The target is an Actinomycetota protein annotated as polyketide cyclase / dehydrase and lipid transport.

Target sequence, possibly a single domain: MDRFTEQRRADAPIEDCWDVLVSPDDAPRWAPFVSRASASGDPGVSRRLTVTGSLLGMTMDVEQTVDVWDAPTAYGWRMASPFPVRLRVELVEVDPATTDVEATLEVALDRLPVGRRIAGATIRRQIARSADNLVALVEGRTP

Starting minibinder: YKFTKKDLQQVYQATKDVAALFEKGEGSYSNLKASLRAILKILEAMLKGEPTEKLVAVYNFAQDLLEIVKEASEELKAAGGKDNN

Predicted starting complex, target first:
């Protein structure tokens, strides 16, 4: 598994960051590789996420399982198909209006239909873009 | 001209072929960029018609690949190298 980490500081309360982060309806608004997302089951560990998205010119419907839910500080999910992916996001309150965000994505690059150089560069660009968009979205909700 | 699903599949394969050349260090960055710009011109024409999720996905892939090749080309120029492997 290859690992990609992004860190950002958001001018938003930790609760606002958390609410956007764990909302499937908000995922298409900040994650460019996601077009639709929904959830089944109660909020928390074992919740199922059904996601439609794209990567490397592939469109896919995938299921993810929430495996980290420590509100409002840690959220994560994993998927096994079509290739292994794991996300973990940690939120740290700097002060009541400011939150540090650390997102770590793990991906089995050798399972992708392109070489590792292209796969890694593409995924790095996508997680960086997602982190920027997430920060912009939570800050836009905070006046 | 009306683009078909077969046309999109061919353009996607061409994009993957350029990705493979870049990965292997084959072909000049100038030629790879030209190929991707031609691919993107075709995809832009398709997008003016009936954009689908697959078409958008292929377009985004070709755009990301062009930017990756451009970054490699700029790094080579900054190091004083030639645009050839």

All structures and binding effects described here are computed predictions, not measurements.

## Trial 1

The mutations p.Glu53Asp + p.Ala57Leu alter binder helix 3, where Glu53 forms a salt bridge with target Arg36 and Ala57 rests against target Gly57. Compared with the starting design, the variant is predicted to bind far more weakly. No reliable pose emerges; leucine may crowd the target loop, or aspartate may fall short of the arginine. The starting sequence remains the working design.

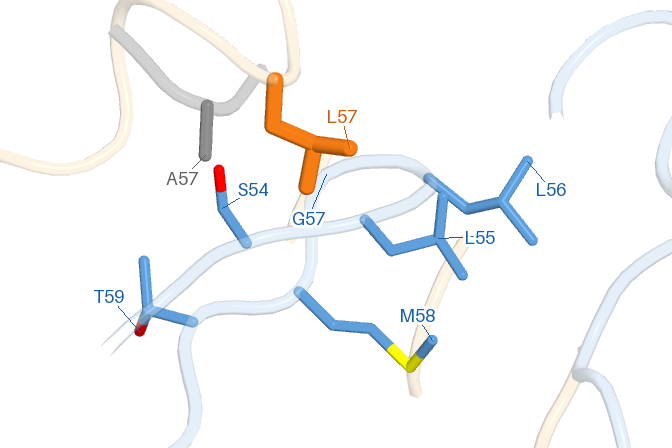
The p.Ala57Leu variant laid onto the earlier pose near target Leu56 and Gly57, with the old side chain gray, the new orange and the target blue. Each close-up shows one of several predicted models, with close polar atoms joined by dashes; the text counts only contacts that most of the models share.

## Trial 2

In p.Tyr12Leu + p.Glu23Asp + p.Ala72Leu, the original Tyr12 hydrogen-bonds to the target backbone at Leu56, Glu23 does so at Arg116 through Ile118, and Ala72 grazes target Arg117. Applied to the working design, these mutations strongly disfavor predicted binding. All those hydrogen bonds disappear, as does one from binder Lys54 to target Gly57. Lost backbone anchoring probably explains the result, although no single mutation can be blamed.

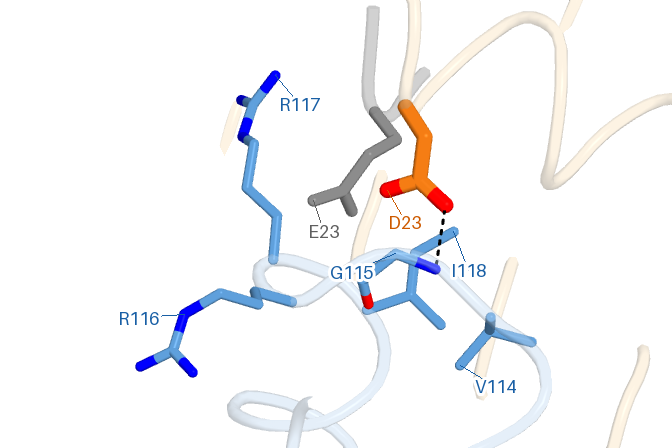
Binder p.Glu23Asp beside target Gly115 through Ile118.

## Trial 3

The pair p.Asp64Glu + p.Leu65Val changes helix 3. Asp64 pairs with target Arg125 and Arg129 and hydrogen-bonds to Gln126, while Leu65 touches target Ile118. The prediction is a gain for binding, and both mutations are carried forward. Glu64 keeps both salt bridges, trading the hydrogen bond for packing against Arg125. Val65 still meets Ile118, and binder Phe61 and Ile68 newly reach target Val114 and Ile118, respectively, suggesting a closer hydrophobic fit.

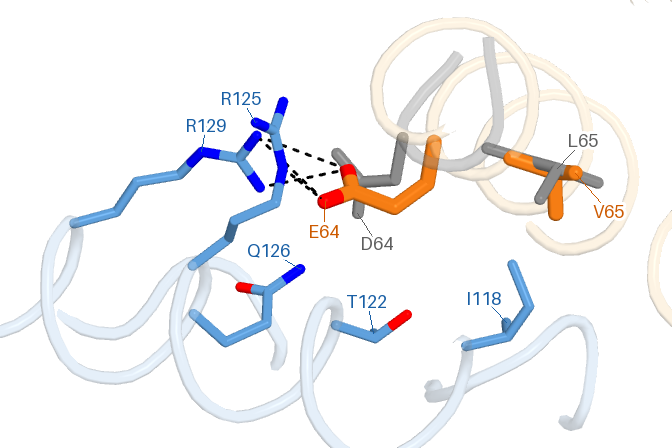
Binder p.Asp64Glu + p.Leu65Val with target Ile118, Arg125 and Arg129.

## Trial 4

With p.Lys16Leu + p.Glu64Asp, a helix 1 lysine grazing target Pro113 is replaced, and the acid bridging target Arg125 and Arg129 is shortened. Variant and working design are predicted to bind about equally, so neither mutation is kept. Leu16 only brushes the target, and Asp64 holds both bridges, although binder Phe22 loses a backbone hydrogen bond. Either acid appears serviceable at position 64.

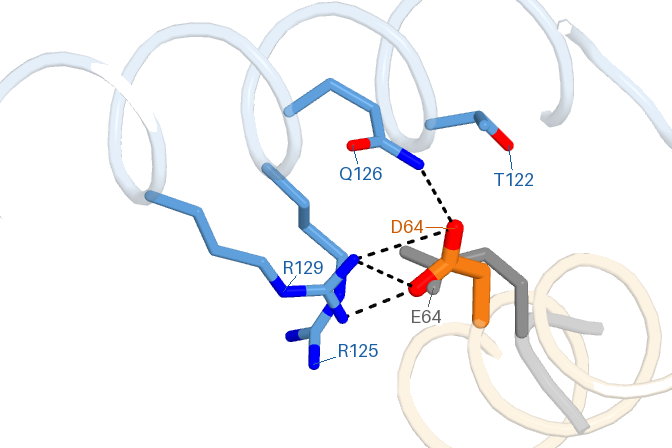
Binder p.Glu64Asp with target Arg125, Gln126 and Arg129.

## Trial 5

In helix 1, p.Gln10Met + p.Tyr12Arg replaces a glutamine without stable contacts and the tyrosine lying against target Leu56 and Gly57. The combination disfavors modelled binding. Met10 stays unengaged, Arg12 loses the hydrogen bond to Leu56, and binder Val65 leaves target Ile118. A flat ring may suit the exposed backbone around a glycine better than a flexible, charged chain does.

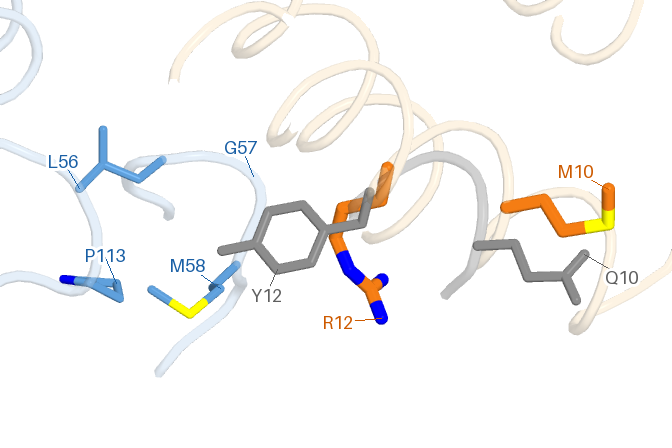
Binder p.Gln10Met + p.Tyr12Arg with target Leu56 and Gly57.

## Trial 6

The set p.Tyr12Val + p.Glu64Asn + p.Glu67Trp replaces the same tyrosine, the acid bridging target Arg125 and Arg129, and a glutamate skimming Arg125. The computed result is a large loss for binding. The variant cannot be placed confidently, plausibly because it gives up both a backbone anchor and negative charge facing the arginines.

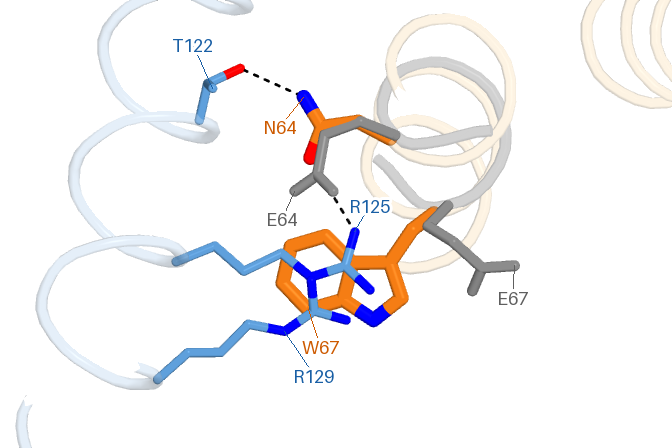
Binder p.Glu64Asn + p.Glu67Trp with target Arg125 and Arg129.

## Trial 7

In p.Glu23Tyr + p.Ile68His + p.Glu71Arg, the original side chains respectively hydrogen-bond to the target backbone at Arg116 through Ile118, cover target Ile118 and Ala121, and pair with target Arg125. Against the working design, predicted binding is far weaker. No dependable pose is available, but lost hydrogen bonds, disturbed packing and repulsion between arginines could all contribute.

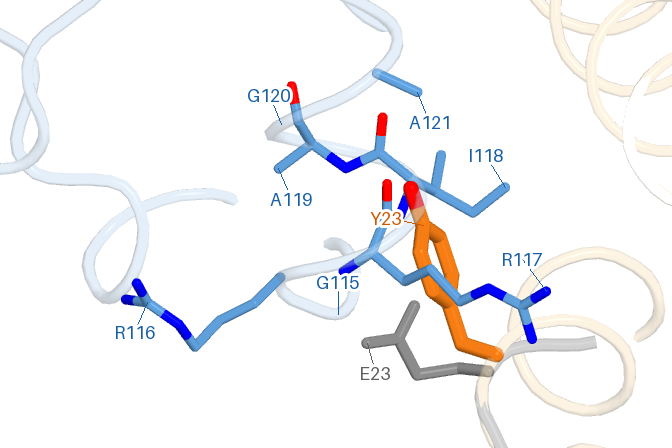
Binder p.Glu23Tyr overlaid on the earlier pose near target Arg116 through Ile118.

## Trial 8

The mutations p.Tyr1His + p.Gln10Glu + p.Glu67Asp change two residues without lasting contacts and the glutamate skimming target Arg125. Together they favor predicted binding and enter the working design. Asp67 forms a salt bridge with Arg125, while His1 and Glu10 remain unengaged. The bridge is a plausible cause, although Glu10 might add long-range attraction to this arginine-rich site.

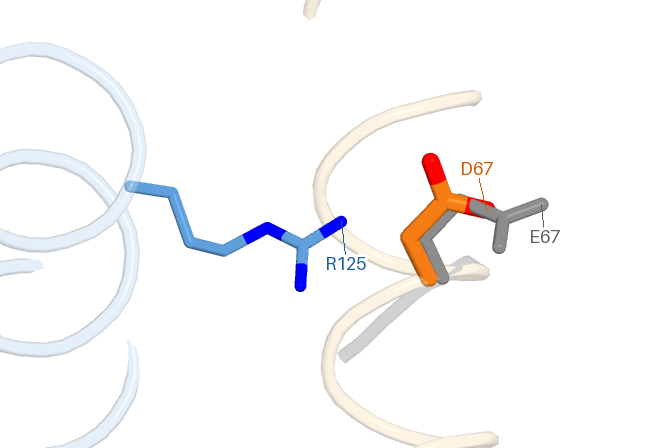
Binder p.Glu67Asp beside target Arg125.

## Trial 9

The pair p.Glu23Asp + p.Ala72Asp shortens the acid holding the target backbone at Arg116 through Ile118 and replaces the alanine grazing target Arg117. This is a predicted gain for binding, and both mutations are retained. Asp72 forms a salt bridge with Arg117. Unlike in trial 2, Asp23 preserves the backbone hydrogen bonds. It probably caps the start of the target helix, where free amide groups suit a carboxylate, though the two contributions are not separated.

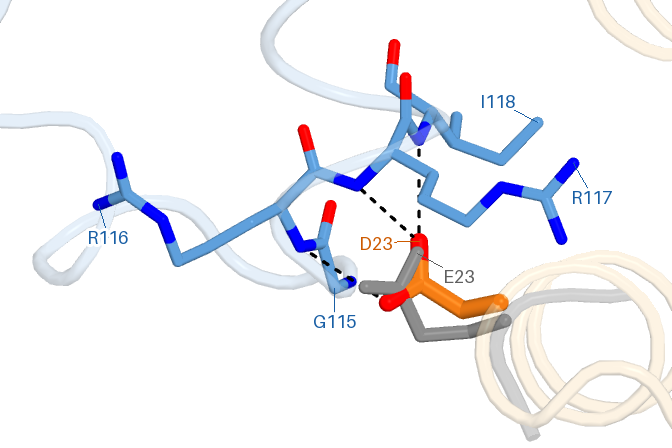
Binder p.Glu23Asp with target Gly115 through Ile118.

## Trial 10

In p.Lys16Glu + p.Asp67Leu, the lysine lightly touches target Pro113 and the aspartate pairs with target Arg125. The variant is expected to bind much more weakly than the working design. Glu16 remains peripheral, Leu67 merely leans on Arg125, and binder Val65 loses target Ile118. Nonpolar contact seems a poor substitute for charge pairing, although the charge reversal at position 16 may also matter.

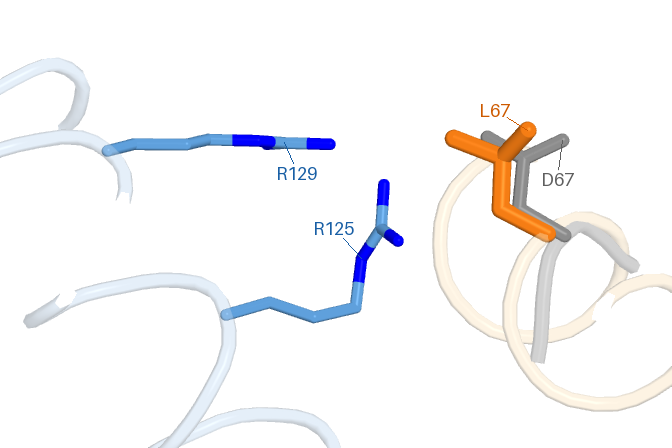
Binder p.Asp67Leu with target Arg125 and Arg129.

## Trial 11

The set p.Lys16Leu + p.Asp23Glu + p.Glu64Asp revisits the lysine near target Pro113, the helix-capping aspartate, and the glutamate bridging target Arg125 and Arg129. Applied to the working design, it disfavors computed binding. Both acids keep their partners and Leu16 stays marginal, but binder Ala19 loses target Ile118. Since the other two mutations were jointly neutral in trial 4, the shorter acid may fit position 23 better in this background.

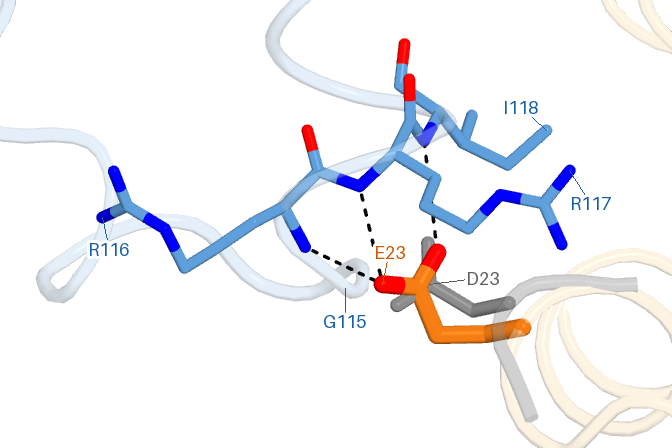
Binder p.Asp23Glu beside target Gly115 through Ile118.

## Trial 12

With p.Glu53Leu + p.Ile68Leu, leucines replace the partner of target Arg36 and the isoleucine covering target Ile118, Ala121 and Arg125. The prediction is a heavy loss for binding. Leu53 exchanges the salt bridge for contact with target Thr59. Binder Leu68, Ala19 and Val65 all lose Ile118, and Asp23 loses its bond to target Arg116. The missing charge, the altered branching or both may shift the binder.

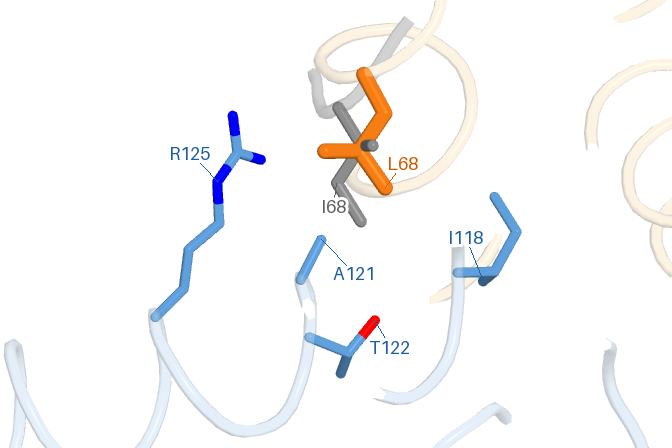
Binder p.Ile68Leu with target Ile118, Ala121 and Arg125.

## Trial 13

The pair p.Phe22Ala + p.Ile68Val trims two side chains around target Ile118, which also touch target Arg117 and Arg125, respectively. Relative to the working design, modelled binding is far weaker. Ala22 keeps its backbone hydrogen bond, but neither new residue packs against its arginine, and binder Ala19 and Val65 lose Ile118. The smaller side chains probably leave this patch underfilled.

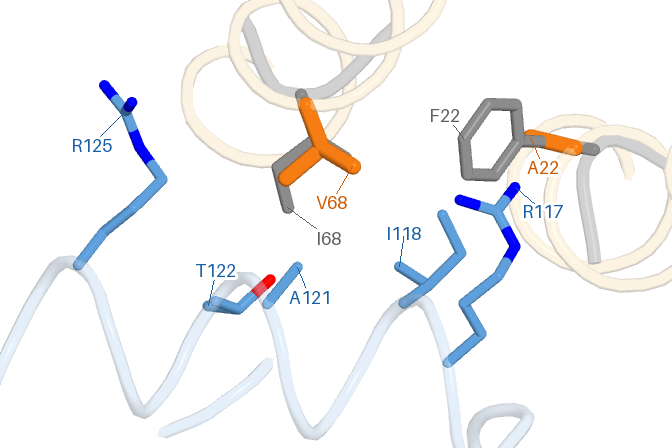
Binder p.Phe22Ala + p.Ile68Val with target Arg117, Ile118 and Arg125.

## Trial 14

In p.Phe61His + p.Glu64Gln, the original ring covers target Leu56, Gly57 and Val114, and the acid bridges target Arg125 and Arg129. These mutations strongly disfavor predicted binding. The pose becomes uncertain; histidine may be too polar for the patch, and glutamine cannot form salt bridges.

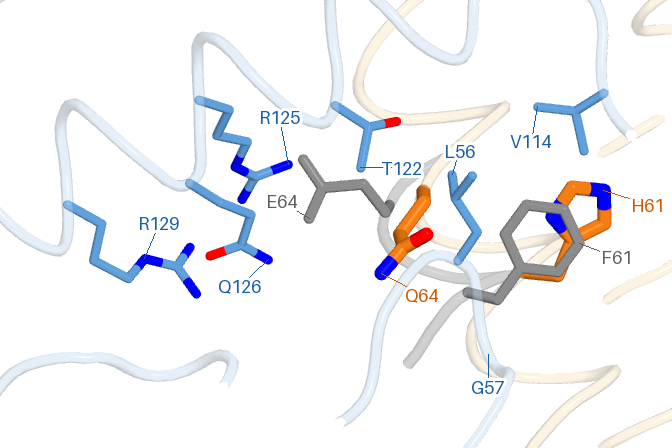
Binder p.Phe61His + p.Glu64Gln with target Leu56, Val114, Arg125 and Arg129.

## Trial 15

The set p.Tyr12Glu + p.Ile68Val + p.Glu71Asp changes the tyrosine bonded to target Leu56, the isoleucine over target Ile118, Ala121 and Arg125, and an acid paired with Arg125. It amounts to a large predicted loss for binding. Asp71 keeps its bridge, but Glu12 loses the hydrogen bond and Val68 retains only Ala121. New hydrogen bonds from binder Lys54 and Glu64 apparently cannot compensate.

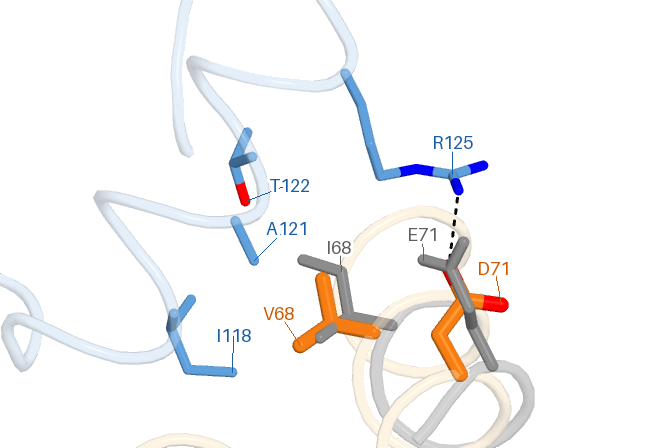
Binder p.Ile68Val + p.Glu71Asp with target Ile118, Ala121 and Arg125.

## Trial 16

With p.Gly25Val + p.Glu64Pro, a loop glycine grazing target Arg117 changes alongside the partner of target Arg125 and Arg129. The variant is predicted to bind far less tightly than the working design. No convincing pose results. Proline removes the charge and probably distorts helix 3, while valine may strain the loop.

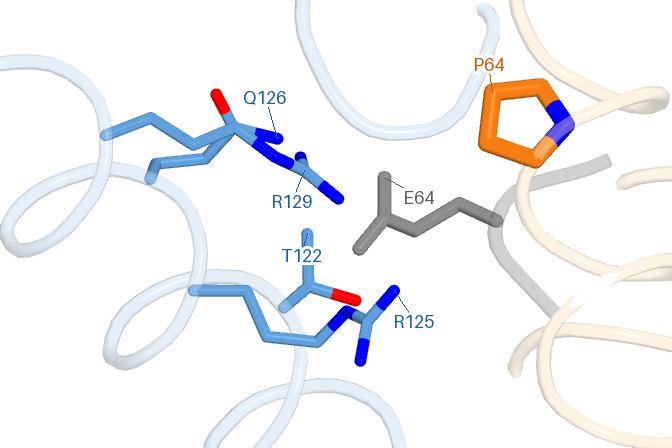
Binder p.Glu64Pro overlaid on the earlier pose near target Arg125 and Arg129.

## Trial 17

The pair p.Asp23Glu + p.Gly25Tyr alters the helix-capping aspartate and the nearby glycine, both beside target Arg117. It sharply disfavors computed binding. The binder has no reliable placement, and because glutamate supported a pose earlier, suspicion falls on the bulky tyrosine in a loop that may need glycine's flexibility.

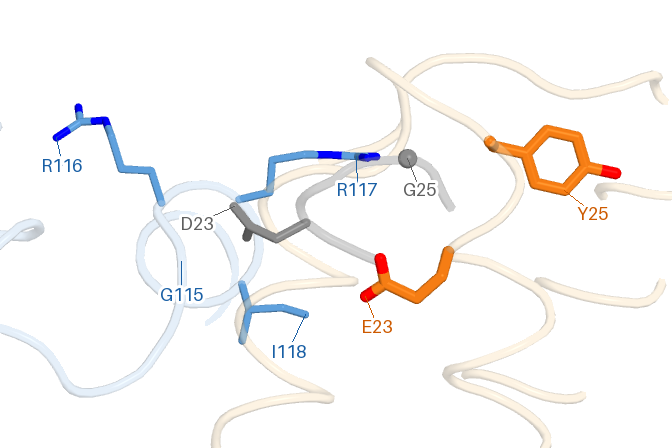
Binder p.Asp23Glu + p.Gly25Tyr overlaid on the earlier pose near target Gly115 through Ile118.

## Trial 18

In p.Phe22Met + p.Asp23Trp, the original ring lies against target Arg117 and Ile118, and the aspartate holds the adjoining target backbone. The modelled outcome is a large loss for binding. No trustworthy pose remains, plausibly because tryptophan cannot reproduce the carboxylate cap, though losing the phenyl ring may contribute.

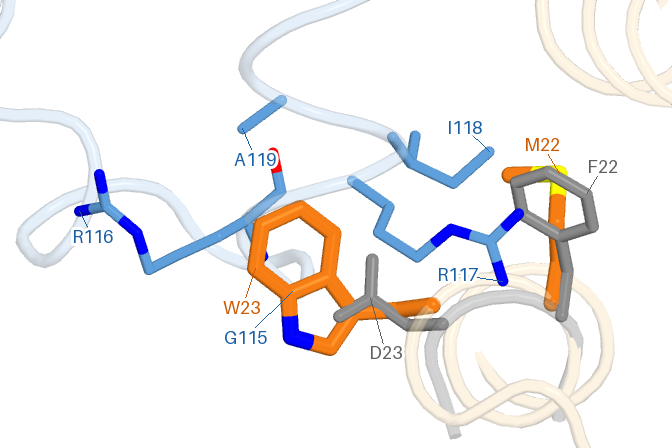
Binder p.Phe22Met + p.Asp23Trp overlaid on the earlier pose near target Arg116 through Ile118.

## What the predictions favor

The best design, predicted to bind far better than the start and with a confidently modelled interface, carries p.Tyr1His + p.Gln10Glu + p.Glu23Asp + p.Asp64Glu + p.Leu65Val + p.Glu67Asp + p.Ala72Asp.

Final sequence: HKFTKKDLQEVYQATKDVAALFDKGEGSYSNLKASLRAILKILEAMLKGEPTEKLVAVYNFAQEVLDIVKEDSEELKAAGGKDNN

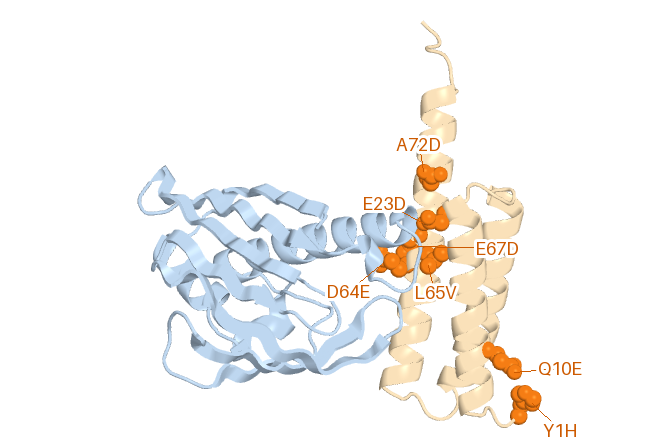
The final complex, with the target pale blue, the binder pale orange and side chains that differ from the start as orange spheres.

The predictions favor acidic side chains around a closely fitted hydrophobic center. Binder Glu64, Asp67 and Glu71 surround target Arg125, with Glu64 also reaching Arg129, while Asp72 pairs with target Arg117 and Glu53 with target Arg36. Binder Ala19, Phe22, Val65 and Ile68 enclose target Ile118, and Tyr12, Ala57 and Phe61 cover the target loop at Leu56 and Gly57. An acid at binder position 23, apparently best as aspartate in the final background, holds the target backbone at Arg116 through Ile118.

Because mutations were always combined, individual preferences remain inferences. With that limit, the predictions argue against neutralizing the interface acids, replacing the aromatic residues at binder positions 12, 22 and 61, reshaping Ile68, adding bulk at binder Gly25 or Ala57, or placing proline in helix 3.